Designing a minibinder against PqqD

The starting design is a 90-residue, mostly helical minibinder that lays a short strand alongside a strand of its target, bacterial coenzyme PQQ synthesis protein D (PqqD).

Target: MNLNQTVIFVETVFAQKVDGEMVLLDMESENYFGLDEVGTAIWQAMQEYGTLQEVFNALLEQYAVEEEVLKKDLSDFVDKLVESGLVEVKEN

Starting design: SAEEIVKYIFFKYLKEVIKEEMKERGEEKRPKKKPNLYLYPKISKEKKENIFKKVSKEINELLSEKEKEEARKELKKRFGDFFEGILKYQ

Predicted complex (target, then binder):
């Protein structure tokens, strides 16, 4: 993962927040996924901001966390989303 | 919009069924460090049909016939035939 990248949401993946946590449906696989509270916040930030740098900056202001820890956690989360086929990333 | 209301109600019941399925499988007690992303267990065709029945009942209580027709059109455009059971409301 590179902070210059932008997240592209996969067209056949639909998301709905229920009781504070995001539920995802991949219509191609008919797999259902859940995000915890932190994962939900990251997903929503990706929907609101353009680049992962902007997402990172917004999350850093929101959470009392060290920059290196946040960068690793964000990287790991985005990589998992890509590996699961829920998002794609593109270079700016 | 009527489509967004149907979508929300569907996911609400879906989450309830998934929680029950996890309880039945003994998966509700996950490791202390839980992941930010997790895959839910598959739900049976029978449970999926029960979700559609519950959604249909609530939709009939909340939406007019015009609103239901609008939702039907938008759901078909966005989801194809996935919500066909809900689209067969009387």
């Amino acid at each position: 993962m590179n902070l210059n990248q932008t997240v592209i949401f996969v067209e056949t993946v639909f998301a709905q927040k229920v009781d504070g946590e995001m539920v995802l449906l991949d219509m191609e696989s008919e797999n259902y996924f859940g995000l915890d509270e932190v994962g939900t916040a990251i997903w929503q930030a990706m929907q609101e901001y353009g680049t992962l740098q902007e997402v990172f900056n917004a999350l850093l202001e929101q959470y009392a966390v060290e920059e290196e820890v946040l960068k690793k956690d964000l990287s790991d989360f985005v990589d998992k989303l890509v590996e699961s086929g829920l998002v794609e990333v593109k270079e700016n | 919009s009527a489509e967004e209301i149907v979508k929300y109600i569907f996911f609400k019941y879906l989450k309830e069924v998934i929680k029950e399925e996890m309880k039945e499988r003994g998966e509700e007690k996950r490791p202390k460090k839980k992941p930010n992303l997790y895959l839910y267990p598959k739900i049976s065709k029978e449970k999926k049909e029960n979700i559609f029945k519950k959604v249909s009942k609530e939709i009939n209580e909340l939406l007019s016939e015009k609103e239901k027709e609008e939702a039907r059109k938008e759901l078909k455009k966005r989801f194809g035939d996935f919500f066909e059971g809900i689209l067969k409301y009387q």

Binder Tyr38 and Tyr40 pair with the backbone of target Gly34 and Tyr32, while binder Leu37 nestles between a target strand and helix. Binder Phe11, Phe79 and Phe82 reach from helices onto the target's sheet and an adjoining loop. All structures and outcomes here come from computation rather than experiment. Each trial mutates the parent, meaning the best binder so far.

1. Q: Should F11L/K15R/L39K/F79R be considered a downgrade from the parent? A: Yes, a predicted downgrade. Arg15 and Arg79 form salt bridges with target Glu21 and Glu28, but Phe79's packing against target Phe14 and Met27 disappears, as does Lys15's hydrogen bond to the target backbone. Leu11 and Lys39 keep the old partners. Lost hydrophobic contact may outweigh the new charge pairs, and the parent stays.

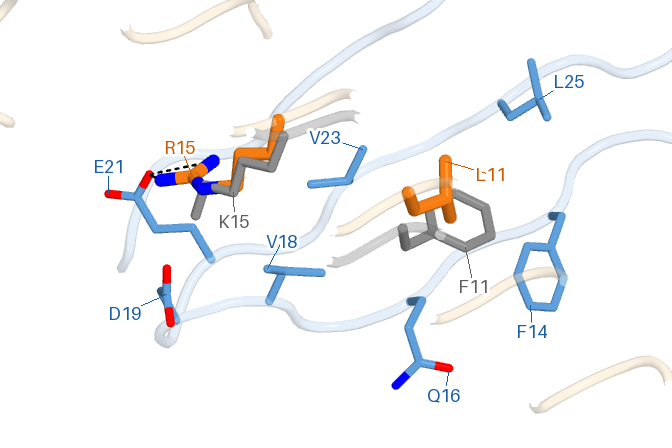
F11L/K15R near target Phe14, Glu21 and Val23, with old side chains gray, new ones orange and target residues blue. The close-ups each come from a single predicted structure, whose polar contacts are dashed; the text goes by what most predictions agree on, which may be fewer bonds.

2. Q: What does K66E do to the strength of the complex? A: Nothing notable is predicted. Neither lysine nor glutamate at this third-helix position makes lasting contact with the target, and the mutation is dropped.

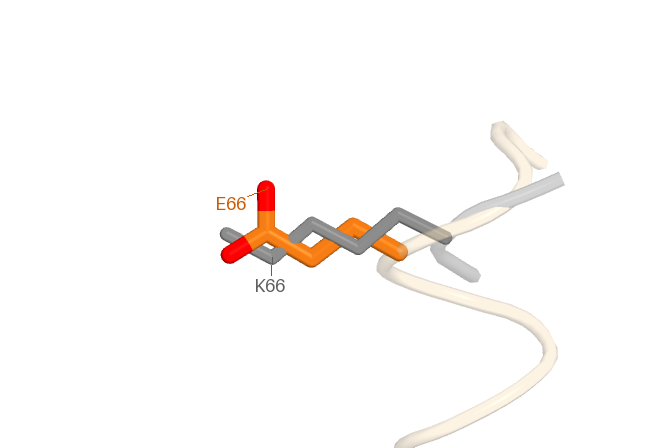
K66E, with no target residue close enough to draw.

3. Q: What is your verdict on R78Y: a help, a hindrance, or neither? A: Neither, in the prediction, so the parent stays. Old and new side chains alike only graze target Phe14 from the third helix, so the ring finds little to grip.

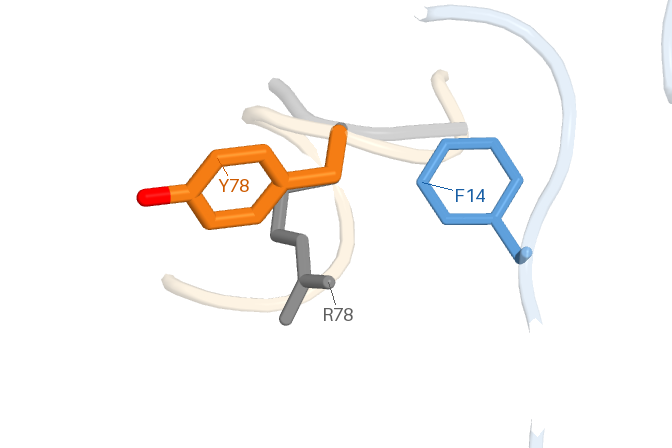
R78Y beside target Phe14.

4. Q: How would you rate Y8E/F11E/I18W/F79N: helps, hurts, or neutral? A: It hurts predicted binding greatly and is discarded. The variant cannot be placed reliably, so its contacts are unknown. In the parent, Tyr8 and Ile18 rest on target Gln16 and Tyr32, while Phe11 and Phe79 cover the hydrophobic surface around target Phe14. Polar replacements for those phenylalanines plausibly suit that surface poorly.

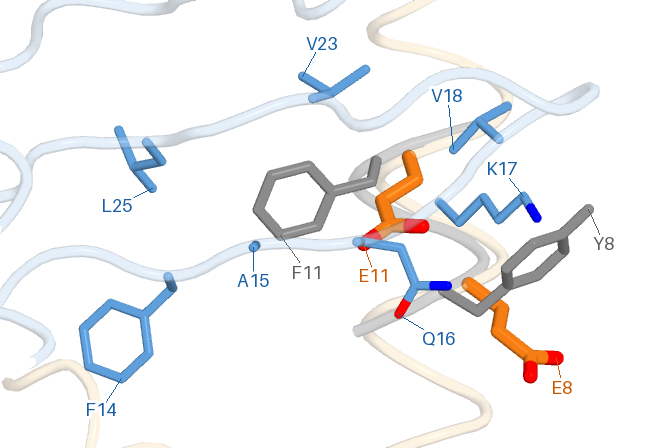
Y8E/F11E laid onto the parent's pose, near target Phe14, Gln16, Val23 and Leu25.

5. Q: Does Y8Q/K34E/R78E/F82I reduce the binder's affinity? A: Yes, it reduces predicted affinity, and the parent stays. Gln8 only skims target Gln16, loop residue 34 loses its salt bridge to target Glu21, and Ile82 keeps target Met27 but no longer reaches Leu25. Glu78 remains peripheral. Several small losses may add up.

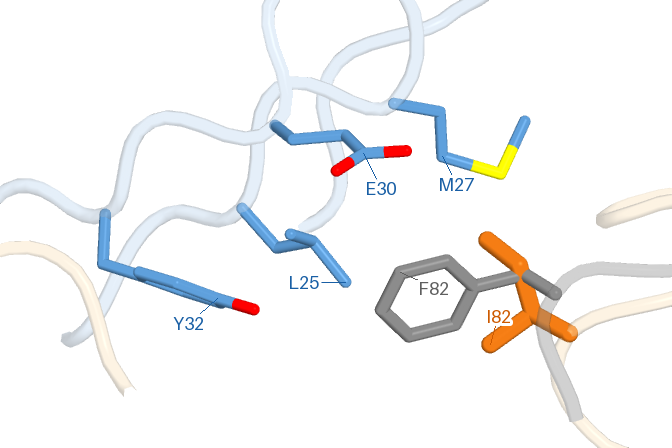
F82I near target Leu25 and Met27.

6. Q: Should L39P count as a downgrade? A: No, it is predicted to be a lateral move, and is not kept. At this strand position, proline retains contact with target Phe33 but loses Asn31. Proline often disrupts strands, but may be tolerated here because its neighbours supply the backbone pairing.

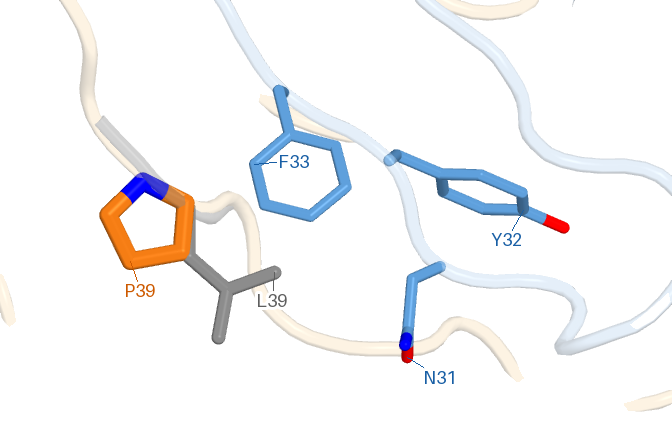
L39P beside target Asn31, Tyr32 and Phe33.

7. Q: What does R78K do to the strength of the complex? A: Nothing notable in the model, so the parent stays. Lysine brushes target Phe14 as arginine does. Binder Lys34 loses its salt bridge to target Glu21, suggesting that this pair contributes little.

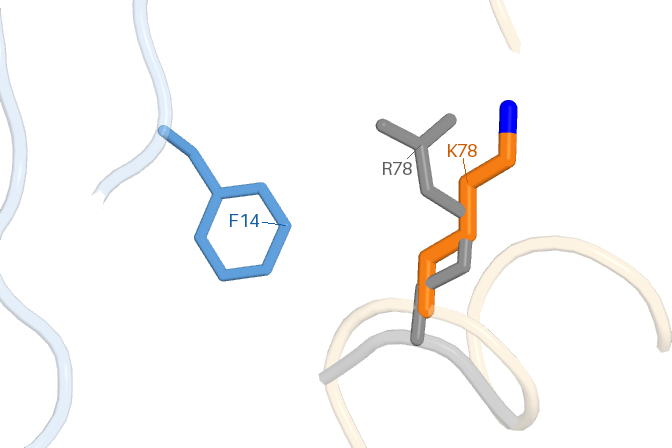
R78K beside target Phe14.

8. Q: Is F79Q a help, a hindrance, or neither for binding? A: A predicted hindrance, so Phe79 stays. Glutamine still reaches target Met27 from the third helix but gives up target Phe14. A flexible polar side chain seems a poor substitute for ring against ring.

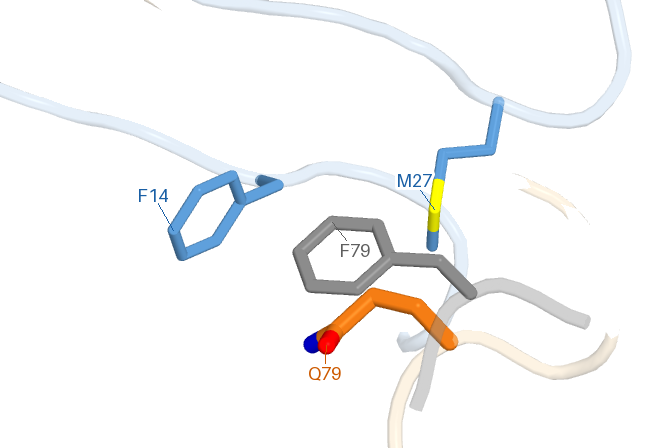
F79Q with target Phe14 and Met27.

9. Q: How does V17I/K33G/K34F/P35G rate: helps, hurts, or neutral? A: It helps predicted binding and becomes the parent. Loop residue 34 trades its salt bridge with target Glu21 for a seat among target Val38, Ile42, Tyr63, Leu70 and Asp73, with a backbone hydrogen bond to the last. The flanking glycines touch the target lightly, and Ile17 makes no lasting contact. A more flexible loop may let the ring reach this largely hydrophobic patch, but no mutation can be credited alone.

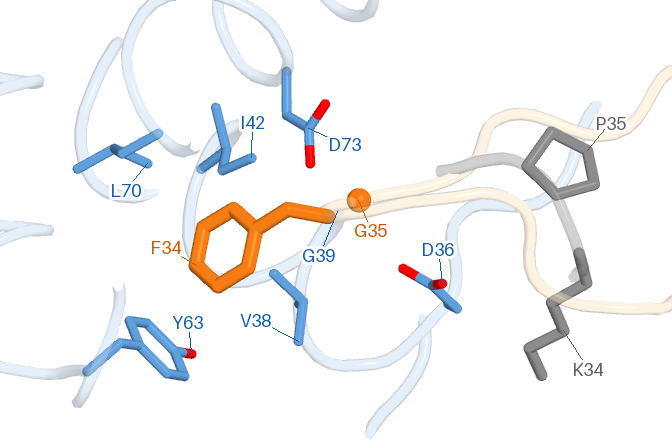
K34F/P35G near target Val38, Ile42, Tyr63 and Leu70, with the old binder laid onto the new pose.

10. Q: Is K12W/F34N/L37M/I43Y a downgrade from this parent? A: Yes, a computed downgrade, and it is dropped. Asn34 leaves the hydrophobic patch and merely brushes target Asp73. Met37 and Tyr43 keep the old partners, while Trp12 stays marginal. Losing the ring may contribute, though binder Tyr40 also loses contact with target Phe33 and Gly34.

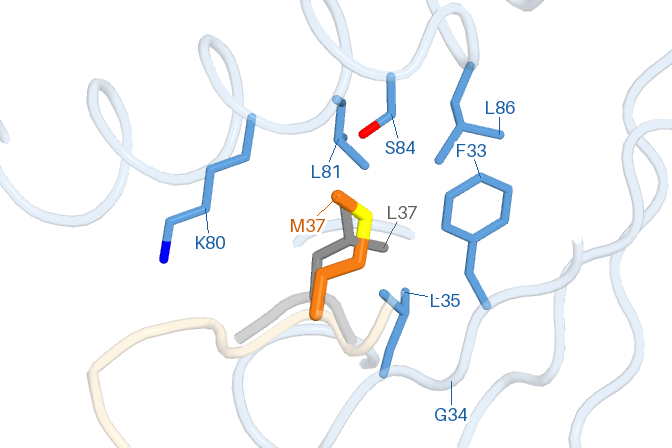
L37M among target Phe33, Leu35, Leu81 and Leu86.

11. Q: What does Y40L do to the strength of the complex? A: It weakens the modelled complex, so Tyr40 stays. Just past the binder's strand, leucine preserves the backbone bond to target Tyr32 and contact with Tyr32 and Phe33, but misses Gly34. A flat ring probably covers this stretch better, since glycine leaves the backbone exposed.

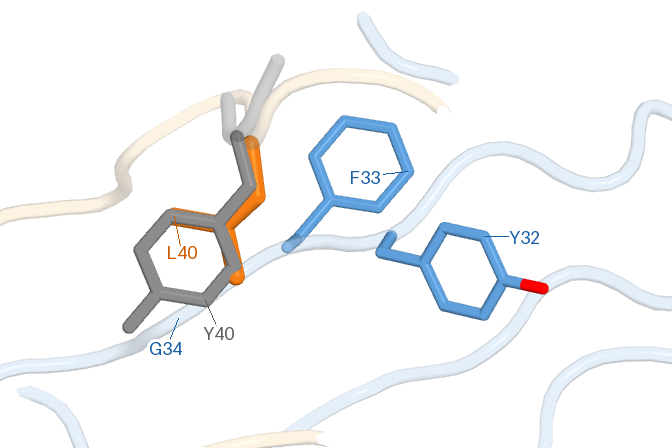
Y40L against target Tyr32, Phe33 and Gly34.

12. Q: Your verdict on F11W: a help, a hindrance, or neither? A: A large predicted hindrance, so Phe11 stays. Tryptophan meets the same target residues, Phe14, Gln16, Val23 and Leu25. However, binder Lys7 loses its hydrogen bond to target Ala15, and binder Tyr8 comes off target Gln16. The larger ring may wedge the first helix away from the sheet.

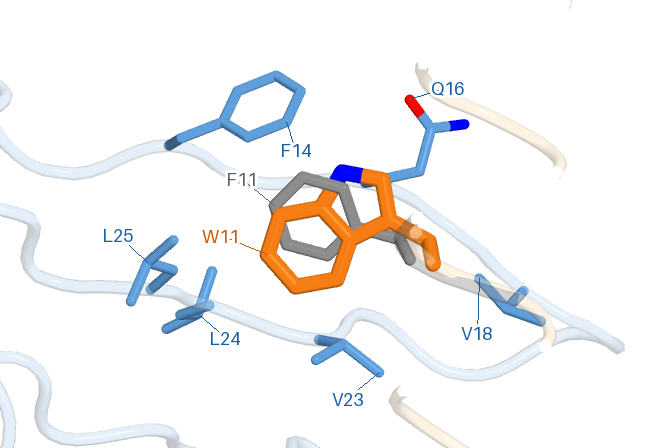
F11W among target Phe14, Gln16, Val23 and Leu25.

13. Q: How would you rate F11Q/K15R/G35F/Y38I: helps, hurts, or neutral? A: It hurts predicted binding severely and is discarded. No trustworthy bound arrangement emerges, so explanations are tentative. Gln11 removes a ring from the target's sheet, while Phe35 adds bulk where glycine lies close to target Val38, Gly39 and Ile42.

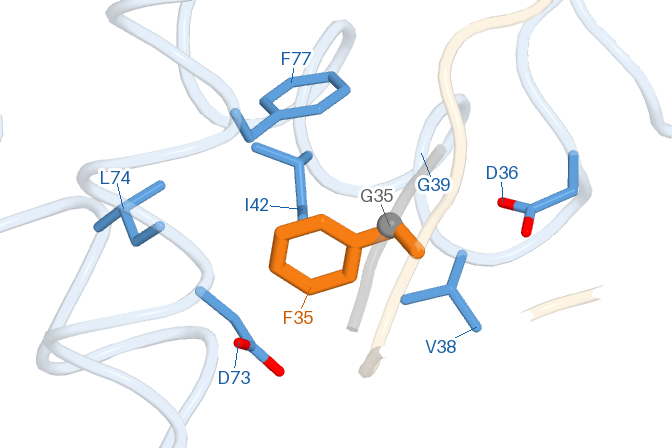
G35F near target Val38, Gly39, Ile42 and Phe77.

14. Q: Does F34W/Y40L/I43F/F82L reduce affinity? A: Yes, predicted affinity falls sharply, and the parent stays. Trp34 swaps target Ile42 for Leu59, and Phe43 still rests on target Tyr32. Leu40 loses target Phe33 and Gly34, and Leu82 loses target Leu25. Y40L is unfavourable alone, and the other mutations appear to add to the cost.

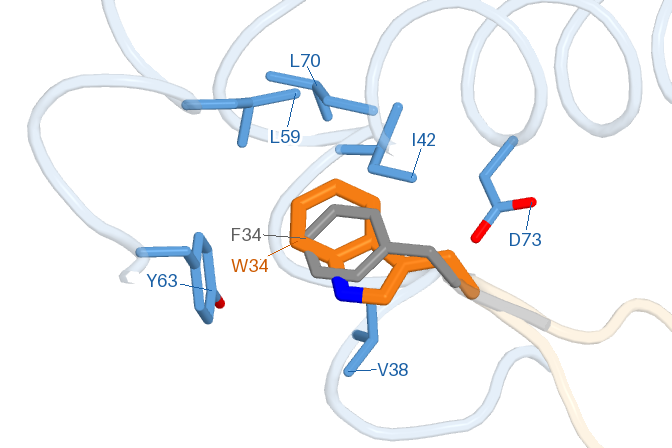
F34W among target Val38, Leu59, Tyr63 and Leu70.

15. Q: Should K45E be considered a downgrade? A: No, the prediction is essentially a lateral move. This second-helix position has no persistent target contact with either charge, and the parent stays.

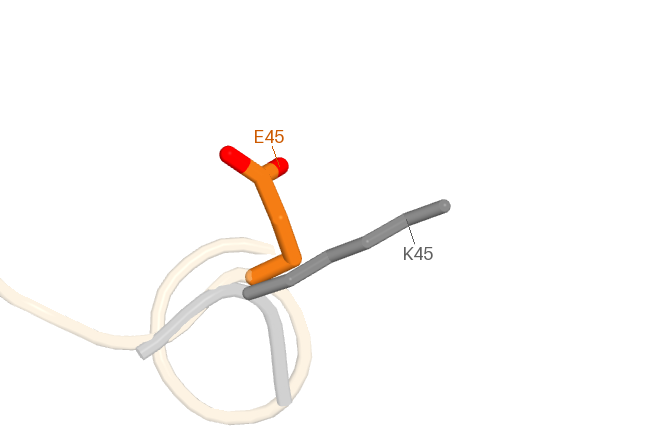
K45E, with no target residue near enough to show.

16. Q: What does K29E do to the strength of the complex? A: It strengthens the modelled complex and is carried forward. Lys29, in the binder's loop, only grazes target Glu21, and Glu29 puts a like charge near it. That would normally repel, so the contacts do not explain the gain.

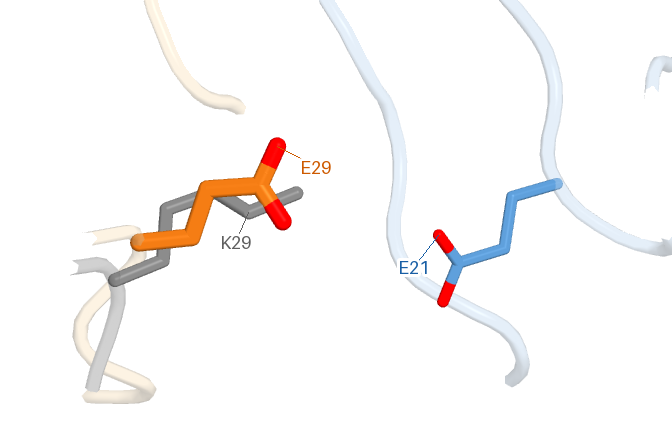
K29E near target Glu21.

17. Q: Is K7N/F34K/L37I/K77E a help, a hindrance, or neither? A: Neither, by prediction, so the parent stays. Lys34 abandons the hydrophobic patch, Ile37 loses target Leu81 and Leu86, and Glu77 stays clear of the target. Meanwhile, Asn7 adds a hydrogen bond to target Gln16, and binder Phe10 and Phe11 gain contacts on the sheet. These gains may offset the losses, and Phe34 appears dispensable in this combination.

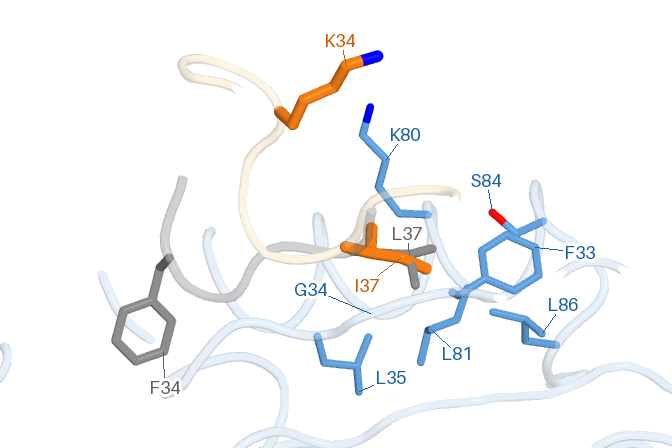
F34K/L37I with target Phe33, Leu35, Lys80 and Leu81.

18. Q: Does L37K reduce the binder's affinity? A: Yes, it greatly reduces computed affinity, so Leu37 stays. Leucine reaches from the strand to target Phe33, Leu35, Lys80, Leu81 and Leu86, whereas lysine keeps only Lys80. Burying a charge in this oily pocket is probably too costly.

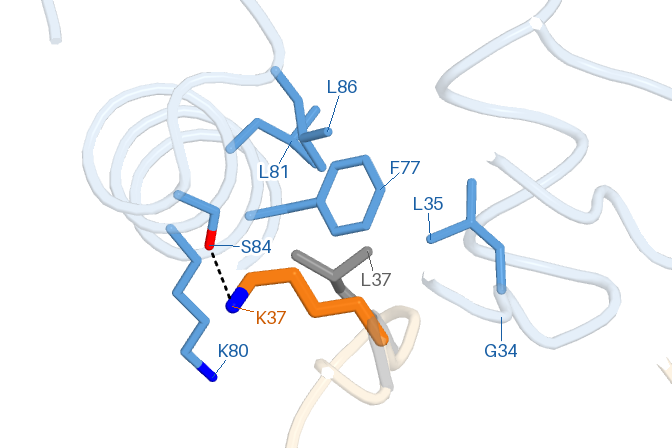
L37K near target Leu35, Lys80, Leu81 and Leu86.

The best design is the one from trial 16, carrying V17I/K29E/K33G/K34F/P35G. It is predicted to bind far better than the start, with a confidently modelled interface.

Final design: SAEEIVKYIFFKYLKEIIKEEMKERGEEERPKGFGNLYLYPKISKEKKENIFKKVSKEINELLSEKEKEEARKELKKRFGDFFEGILKYQ

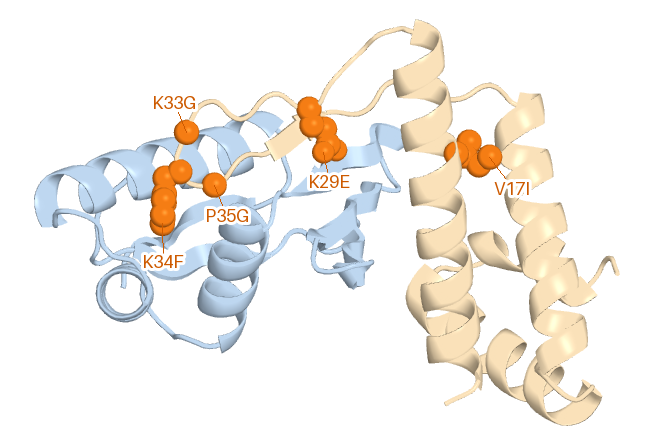
The final complex, with the target pale blue, the binder pale orange and side chains that differ from the start as orange spheres.

The predictions favour a binder that pairs its backbone with target Tyr32, Gly34 and Asp36 and covers the surrounding hydrophobic surfaces. On the binder, they favour a nonpolar side chain such as leucine at 37, tyrosine at 40, and phenylalanine at 11 and 79, and less certainly at 82. Phe34 between glycines belongs to a favourable combination but is not essential, and glutamate at 29 is preferred for unclear reasons. Binder positions 39, 45, 66 and 78 tolerate the single mutations tried. The changes to avoid are a charge at 37, extra bulk at 11, polar replacements at 79 and probably 11, and loss of the ring at 40.